# Replacements at an antibody interface with a Streptomyces acyl carrier protein

The target is an acyl carrier protein from Streptomyces: MTEQLSRLVAGFVPDAAGPIAPDRTLLEHGIDSINLMNLRFEITERFGRTLPLQLLSESTVPALAAHLSADRAHDRA

The starting binder is an antibody Fv: VH: EVQLQESGPSLVKPSQTLSLTCSVTGDSITNSDWSWIRKFPGNKLEYMGYIDYSGSTNYHPSLKSRISITRDTSKNQHYLQLSSVTTEDTATYYCANLTQFYWGEGTLVTVSA VL: DIVLTQSPATLSVTPGDSVSLSCRASQSVQSVLHWYQQKSHESPRLLIKYASILASGIPSRFSGSGSGTDFTLSINSVETEDFGMYFCQQNYSTPLTFGGGTKLEIK

Predicted starting complex, target first:
Amino acid sequence: MTEQLSRLVAGFVPDAAGPIAPDRTLLEHGIDSINLMNLRFEITERFGRTLPLQLLSESTVPALAAHLSADRAHDRA
Amino acid sequence: EVQLQESGPSLVKPSQTLSLTCSVTGDSITNSDWSWIRKFPGNKLEYMGYIDYSGSTNYHPSLKSRISITRDTSKNQHYLQLSSVTTEDTATYYCANLTQFYWGEGTLVTVSA
Amino acid sequence: DIVLTQSPATLSVTPGDSVSLSCRASQSVQSVLHWYQQKSHESPRLLIKYASILASGIPSRFSGSGSGTDFTLSINSVETEDFGMYFCQQNYSTPLTFGGGTKLEIK
Repeated sequence: MTEQLSRLVAGFVPDAAGPIAPDRTLLEHGIDSINLMNLRFEITERFGRTLPLQLLSESTVPALAAHLSADRAHDRA
Repeated sequence: EVQLQESGPSLVKPSQTLSLTCSVTGDSITNSDWSWIRKFPGNKLEYMGYIDYSGSTNYHPSLKSRISITRDTSKNQHYLQLSSVTTEDTATYYCANLTQFYWGEGTLVTVSA
Repeated sequence: DIVLTQSPATLSVTPGDSVSLSCRASQSVQSVLHWYQQKSHESPRLLIKYASILASGIPSRFSGSGSGTDFTLSINSVETEDFGMYFCQQNYSTPLTFGGGTKLEIK
């Protein structure tokens, strides 16, 4: 999950922001608003969840992975 | 249903500021990004800029010195100002949401002495 | 700036023909490429989003394919209502850009 999500996020942040760091939020990586919405679309298509934009922008990749994994476990119940 | 409507003068003199309003109904402008696009004679479309859900802006570099996009969230409107216009700014101006794919009807603005 | 180059510039066809329109990007836009139709005096109408997803209310004779830099819009059995301008638009890298358009016209 985290590794897959990190690769997905990397396609939507500027190259100048550097590699995806697990302790930096998407906003801190410099994602612009258009690509934040593109990323949300991709997450919906791949994981079946539509996240609020603010949650997405303010999360690190590990936090997003945990959120998406927790929702899946909850839904299986 | 989300609807966008442009309003403003259809004729502007050279060197003046072109000012347009986009009125949005059916959703809050704080839930998405809102763009201005123009179509020149000859069917060329140009992205001008957007104002995002938080109120931050992105402008096309070629317009950066002349463009301002602002909003009033209490009126659910966003605005285009383009300063120092010339006849080359004659175009149909659209407001649009390029991530949810909503477009206004467009308004022709002619820049002429 | 990512340049989108559409070809051909004009495509003359008889209703019932099947056609393909090309859009090539100067850099990868991944799949964040949208196709619009625009008729005279109308706003752009979304046909295909994210390279291949048919927009709501659009007839299934329209389809899209491609990723990265090479994209195709296909129309199976062109109808008279399909004549007009077609634009690709990349929504991946600012400044956002449109292709120069393909005019689909009756032969």

The site is largely helical, centring on target Ser33 to Phe41 and including Gly11 and Phe12. Binder residues carry H: (heavy chain) or L: (light chain), and unprefixed residues belong to the target. Numbering is sequential along each chain. All structures and outcomes here are computed, and none has been checked by experiment.

## Trial 1: L:Tyr50→Phe

L:Tyr50, in CDR-L2, hydrogen-bonds to target Asn38 and rests against Phe41. Removing its hydroxyl is predicted to diminish binding. Phenylalanine touches both residues but cannot form the hydrogen bond, which probably explains the loss.

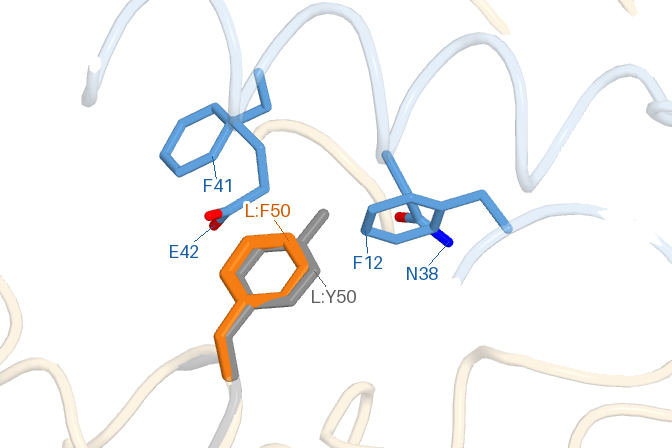
L:Tyr50→Phe near target Phe12, Asn38, Phe41 and Glu42, with the old binder laid onto the new pose (old side chain gray, new orange, target residues blue). Only one of the repeated predictions is pictured each time, with dashes for its possible hydrogen bonds; a bond that most other predictions lack is treated as absent in the text.

## Trial 2: H:Ser32→Tyr + L:Ile53→Val

H:Ser32, in CDR-H1, only grazes target Met37, while L:Ile53, in CDR-L2, lies against Phe41. The pair is predicted to bind far worse. Tyrosine meets Met37, valine retains Phe41 and H:Thr99 gains Ile34, but L:Gln30 loses its hydrogen bond to the Gly11 backbone. Neither replacement can be blamed individually.

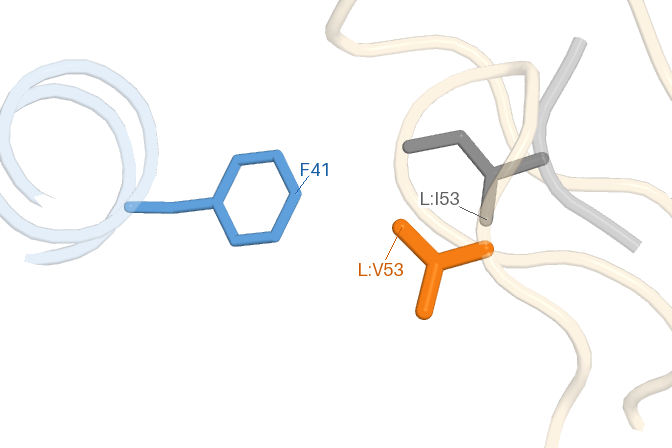
L:Ile53→Val beside target Phe41.

## Trial 3: L:Tyr92→Trp

L:Tyr92, in CDR-L3, touches target Phe12 and hydrogen-bonds to the Gly11 backbone, while its own backbone bonds to Asn35. With tryptophan, predicted binding is much weaker. The indole touches Phe12 and Asn35 and the backbone bond survives, but the link to Gly11 disappears. In this pose, that link seems worth more than a larger ring.

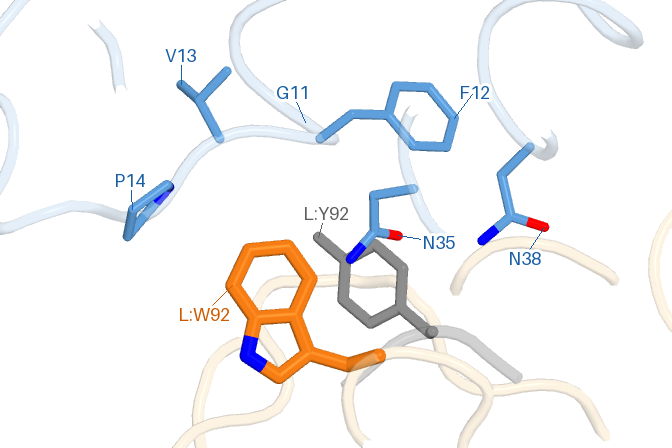
L:Tyr92→Trp with target Gly11, Phe12, Val13, Pro14, Asn35 and Asn38.

## Trial 4: H:Asp33→Ser

H:Asp33, in CDR-H1, hydrogen-bonds to target Ser33 and contacts Met37. The serine variant is expected to be a weaker binder. It keeps the hydrogen bond, and H:Thr99 picks up Ile34, but the shorter side chain misses Met37. Lost reach or lost charge could be responsible.

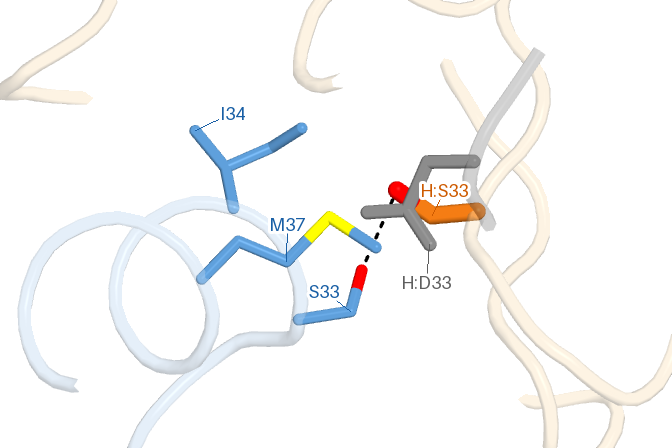
H:Asp33→Ser near target Ser33, Ile34 and Met37.

## Trial 5: L:Ile53→Ser + L:Thr94→Ile

L:Ile53 leans on target Phe41, and L:Thr94, in CDR-L3, skims Asp32. Together the replacements are predicted to diminish binding sharply. No reliable pose emerges, so new contacts cannot be read. Stripping hydrophobic surface from beside Phe41 may hurt, but the two effects are not separated.

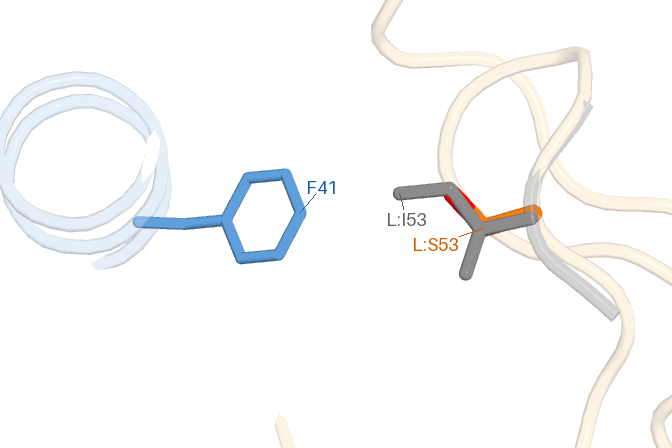
L:Ile53→Ser with target Phe41.

## Trial 6: H:Asp33→His

Histidine now replaces the aspartate that contacts target Ser33 and Met37. This design is predicted to bind worse. Yet histidine hydrogen-bonds to both the side chain and backbone of Ser33 and touches Ile34 and Met37, and H:Asp52 also gains a bond to Ser33. The contacts do not explain the decline, although both histidine and serine give up aspartate's charge.

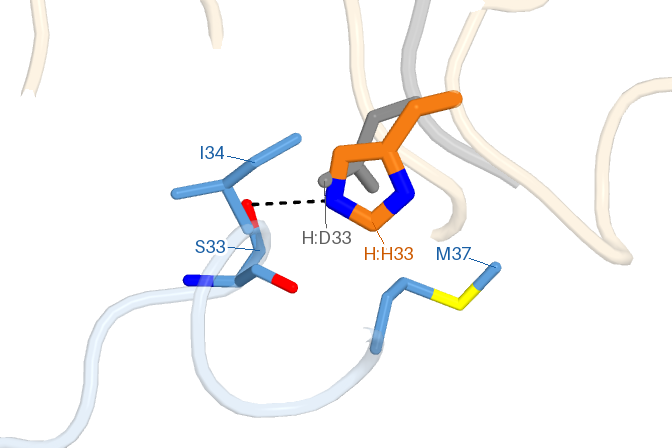
H:Asp33→His beside target Ser33, Ile34 and Met37.

## Trial 7: H:Thr99→Phe

H:Thr99, in CDR-H3, touches only target Met37. Phenylalanine is predicted to boost binding, and this design becomes the running best.

The ring spans Ile34, Met37, Asn38 and Phe41, and the pose shifts. The H:Asn31 backbone now bonds to Arg40, H:Ser32 meets Phe41, and H:Tyr53 meets Met37. In exchange, H:Asp33 loses its bond to Ser33, H:Asp52 leaves Ser33, and H:Tyr50 draws away from Ile34. Covering a mostly hydrophobic helix face probably outweighs these losses.

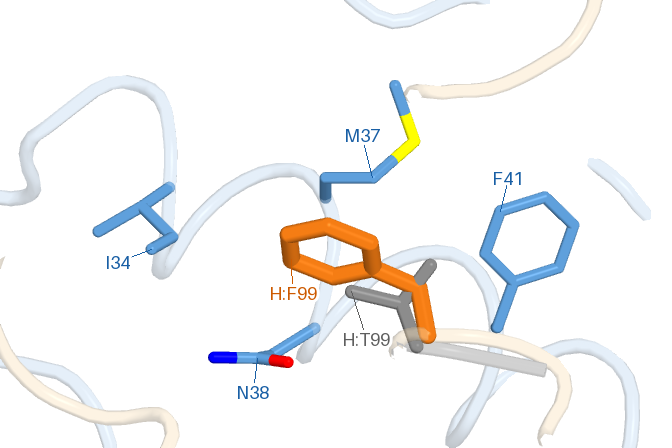
H:Thr99→Phe with target Ile34, Met37, Asn38 and Phe41, the old binder laid onto the new pose.

## Trial 8: L:Tyr92→Phe

In the shifted pose, L:Tyr92 lies against target Asn35 and bonds to it through its backbone. Phenylalanine leaves predicted binding essentially unchanged, so tyrosine stays. The new ring keeps those contacts and adds Phe12. The hydroxyl is presumably dispensable because it no longer bonds to Gly11.

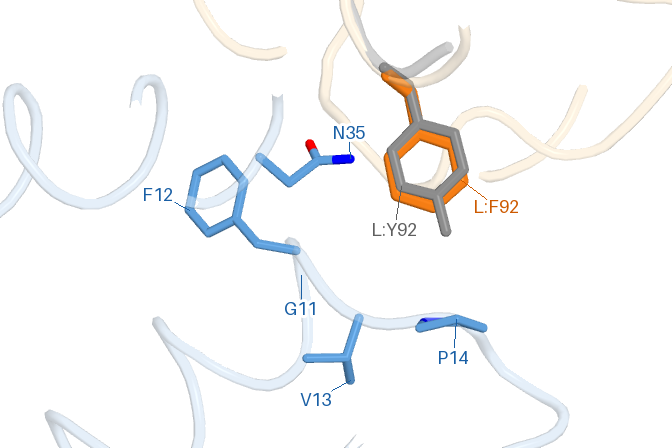
L:Tyr92→Phe near target Gly11, Phe12, Val13, Pro14 and Asn35.

## Trial 9: H:Tyr53→Phe

H:Tyr53, in CDR-H2, sits against target Met37 and Leu53. Without its hydroxyl, the design is expected to be a weaker binder. Phenylalanine touches the same residues, so the contacts offer no explanation.

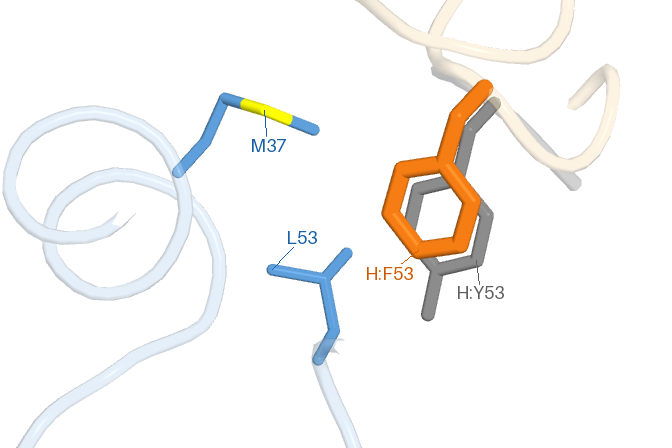
H:Tyr53→Phe beside target Met37 and Leu53.

## Trial 10: H:Tyr53→Phe + L:Tyr92→Trp

In the running best, H:Tyr53 contacts target Met37 and Leu53, and L:Tyr92 contacts Asn35. The combination is predicted to bind better, and both replacements are carried forward.

H:Phe53 keeps the same neighbours, while L:Trp92 holds Asn35 and extends over Phe12, Val13 and Pro14. Tryptophan is the only difference from trial 9, so it earns the credit in this background. The contrast with trial 3 probably reflects the shifted pose: there is no longer a Gly11 bond to sacrifice, and the indole reaches more nonpolar surface.

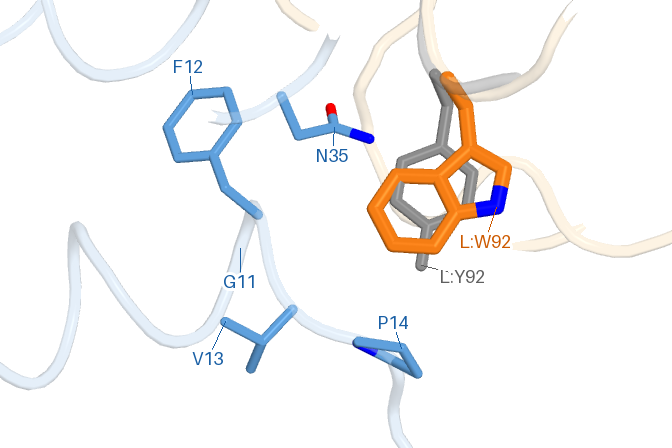
L:Tyr92→Trp with target Gly11, Phe12, Val13, Pro14 and Asn35.

## Trial 11: L:Tyr50→Pro

L:Tyr50 now touches target Phe12 and Glu42 and still hydrogen-bonds to Asn38. Predicted binding is weaker with proline, which contacts only Phe41. The pose moves: H:Asn31 and H:Asp33 gain hydrogen bonds, but H:Ser32 leaves Phe41, H:Phe53 leaves Met37, and H:Phe99 leaves Asn38. As in trial 1, losing the tyrosine's bond to Asn38 is a likely cost.

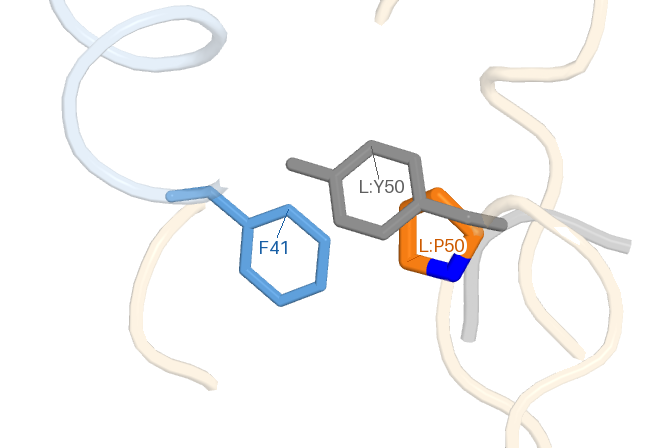
L:Tyr50→Pro near target Phe41, with the old binder laid onto the new pose.

## Trial 12: L:Asn91→Arg

L:Asn91, in CDR-L3, hydrogen-bonds to target Asn38 through both backbone and side chain. The arginine variant is expected to be a much weaker binder. It preserves these bonds and reaches Ile34, and L:Tyr50 gains a bond to Glu42, but framework residue L:Lys49 loses its salt bridge with Glu42. That loss may contribute, as may placing a long, charged side chain beside hydrophobic Ile34.

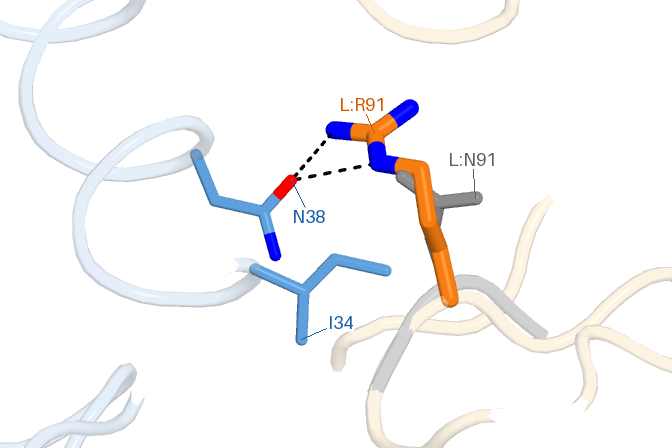
L:Asn91→Arg with target Ile34 and Asn38.

## Trial 13: H:Tyr50→Ile

H:Tyr50, in CDR-H2, now makes only glancing contact with target Ser33 and Ile34. Isoleucine is predicted to boost binding and joins the running best. It merely brushes Ile34, which gains contact with L:Thr94 and loses it with L:Leu96. Removing a bulky, little-used ring may let this edge settle, though the contacts give no clear explanation.

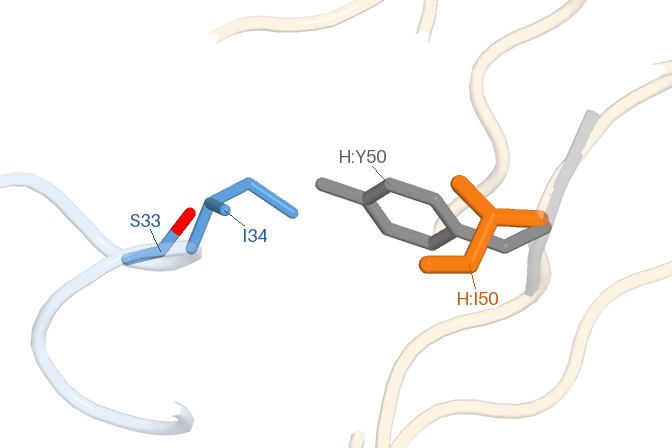
H:Tyr50→Ile near target Ser33 and Ile34.

## Trial 14: H:Asp33→Leu

H:Asp33 now contacts only target Met37. With leucine, the design is predicted to bind far worse. Leucine touches Ser33, Ile34 and Met37, and L:Tyr50 gains Phe41, but H:Ser32 and H:Phe99 lose Phe41 and H:Phe53 loses Met37. It apparently gains local contact at its neighbours' expense. Taken with serine and histidine, this suggests that aspartate's size and charge suit the position.

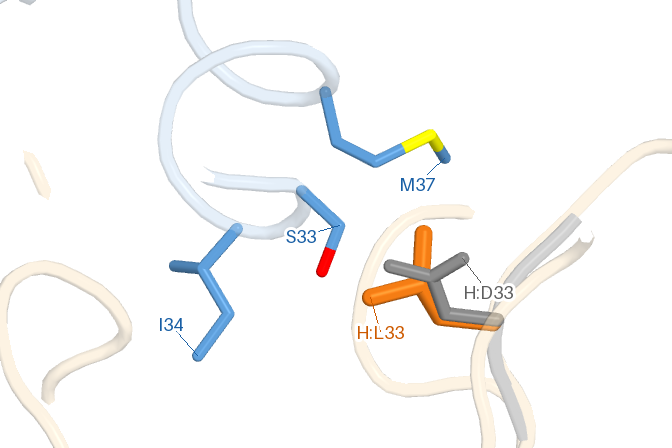
H:Asp33→Leu with target Ser33, Ile34 and Met37, the old binder laid onto the new pose.

## Trial 15: H:Ser32→Trp + L:Val32→His

H:Ser32 rests against target Phe41, and L:Val32, in CDR-L1, against Phe12. Predicted binding is much weaker with both replaced, and the complex cannot be modelled with confidence. Larger rings may crowd these spots, but either replacement could be responsible.

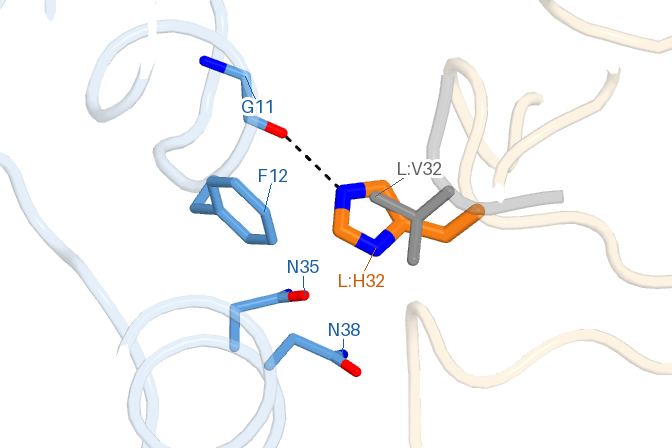
L:Val32→His with target Gly11, Phe12, Asn35 and Asn38.

## The final design

The best design overall comes from trial 13 and carries H:Tyr50→Ile + H:Tyr53→Phe + H:Thr99→Phe + L:Tyr92→Trp. It is predicted to bind far better than the start, with a confidently modelled interface.

Final sequence: VH: EVQLQESGPSLVKPSQTLSLTCSVTGDSITNSDWSWIRKFPGNKLEYMGIIDFSGSTNYHPSLKSRISITRDTSKNQHYLQLSSVTTEDTATYYCANLFQFYWGEGTLVTVSA VL: DIVLTQSPATLSVTPGDSVSLSCRASQSVQSVLHWYQQKSHESPRLLIKYASILASGIPSRFSGSGSGTDFTLSINSVETEDFGMYFCQQNWSTPLTFGGGTKLEIK

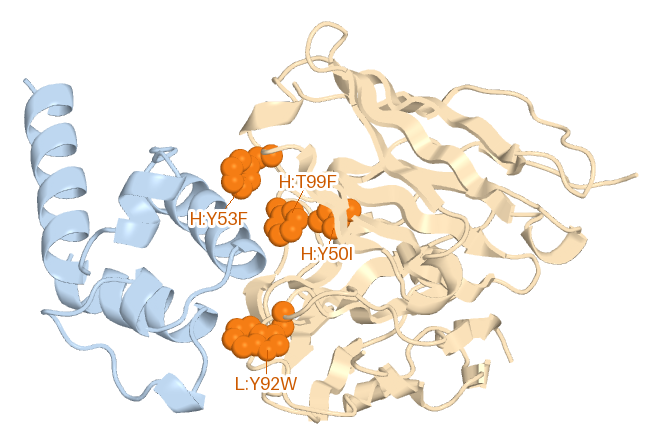
The whole final complex, with the target pale blue, the binder pale orange and side chains that differ from the start as orange spheres.

## What this target wants from a binder

The predictions favor aromatic cover on two patches: H:Phe99 across target Ile34, Met37, Asn38 and Phe41, and, in the resulting pose, L:Trp92 over Phe12, Val13 and Pro14. H:Phe53 covers Met37 and Leu53, though it shows no advantage of its own over tyrosine. Near Ile34, H:Ile50 is favored over a bulkier tyrosine.

They also favor hydrogen-bonding partners for target Asn38, supplied by the L:Tyr50 hydroxyl and compact L:Asn91. Around this core, L:Lys49 offers positive charge to Glu42 and Glu45, and L:Gln30 bonds to the backbone of Val13 and Asp15, though neither binder residue is tested directly.

The predictions argue against replacing H:Asp33 with serine, histidine or leucine, removing the L:Tyr50 hydroxyl, or substituting arginine for L:Asn91. Enlarging H:Ser32 or L:Val32 and shrinking L:Ile53 also look risky, but that evidence comes only from paired replacements. Extra contacts alone do not ensure stronger predicted binding, and a replacement disfavored in one pose can be favored in another.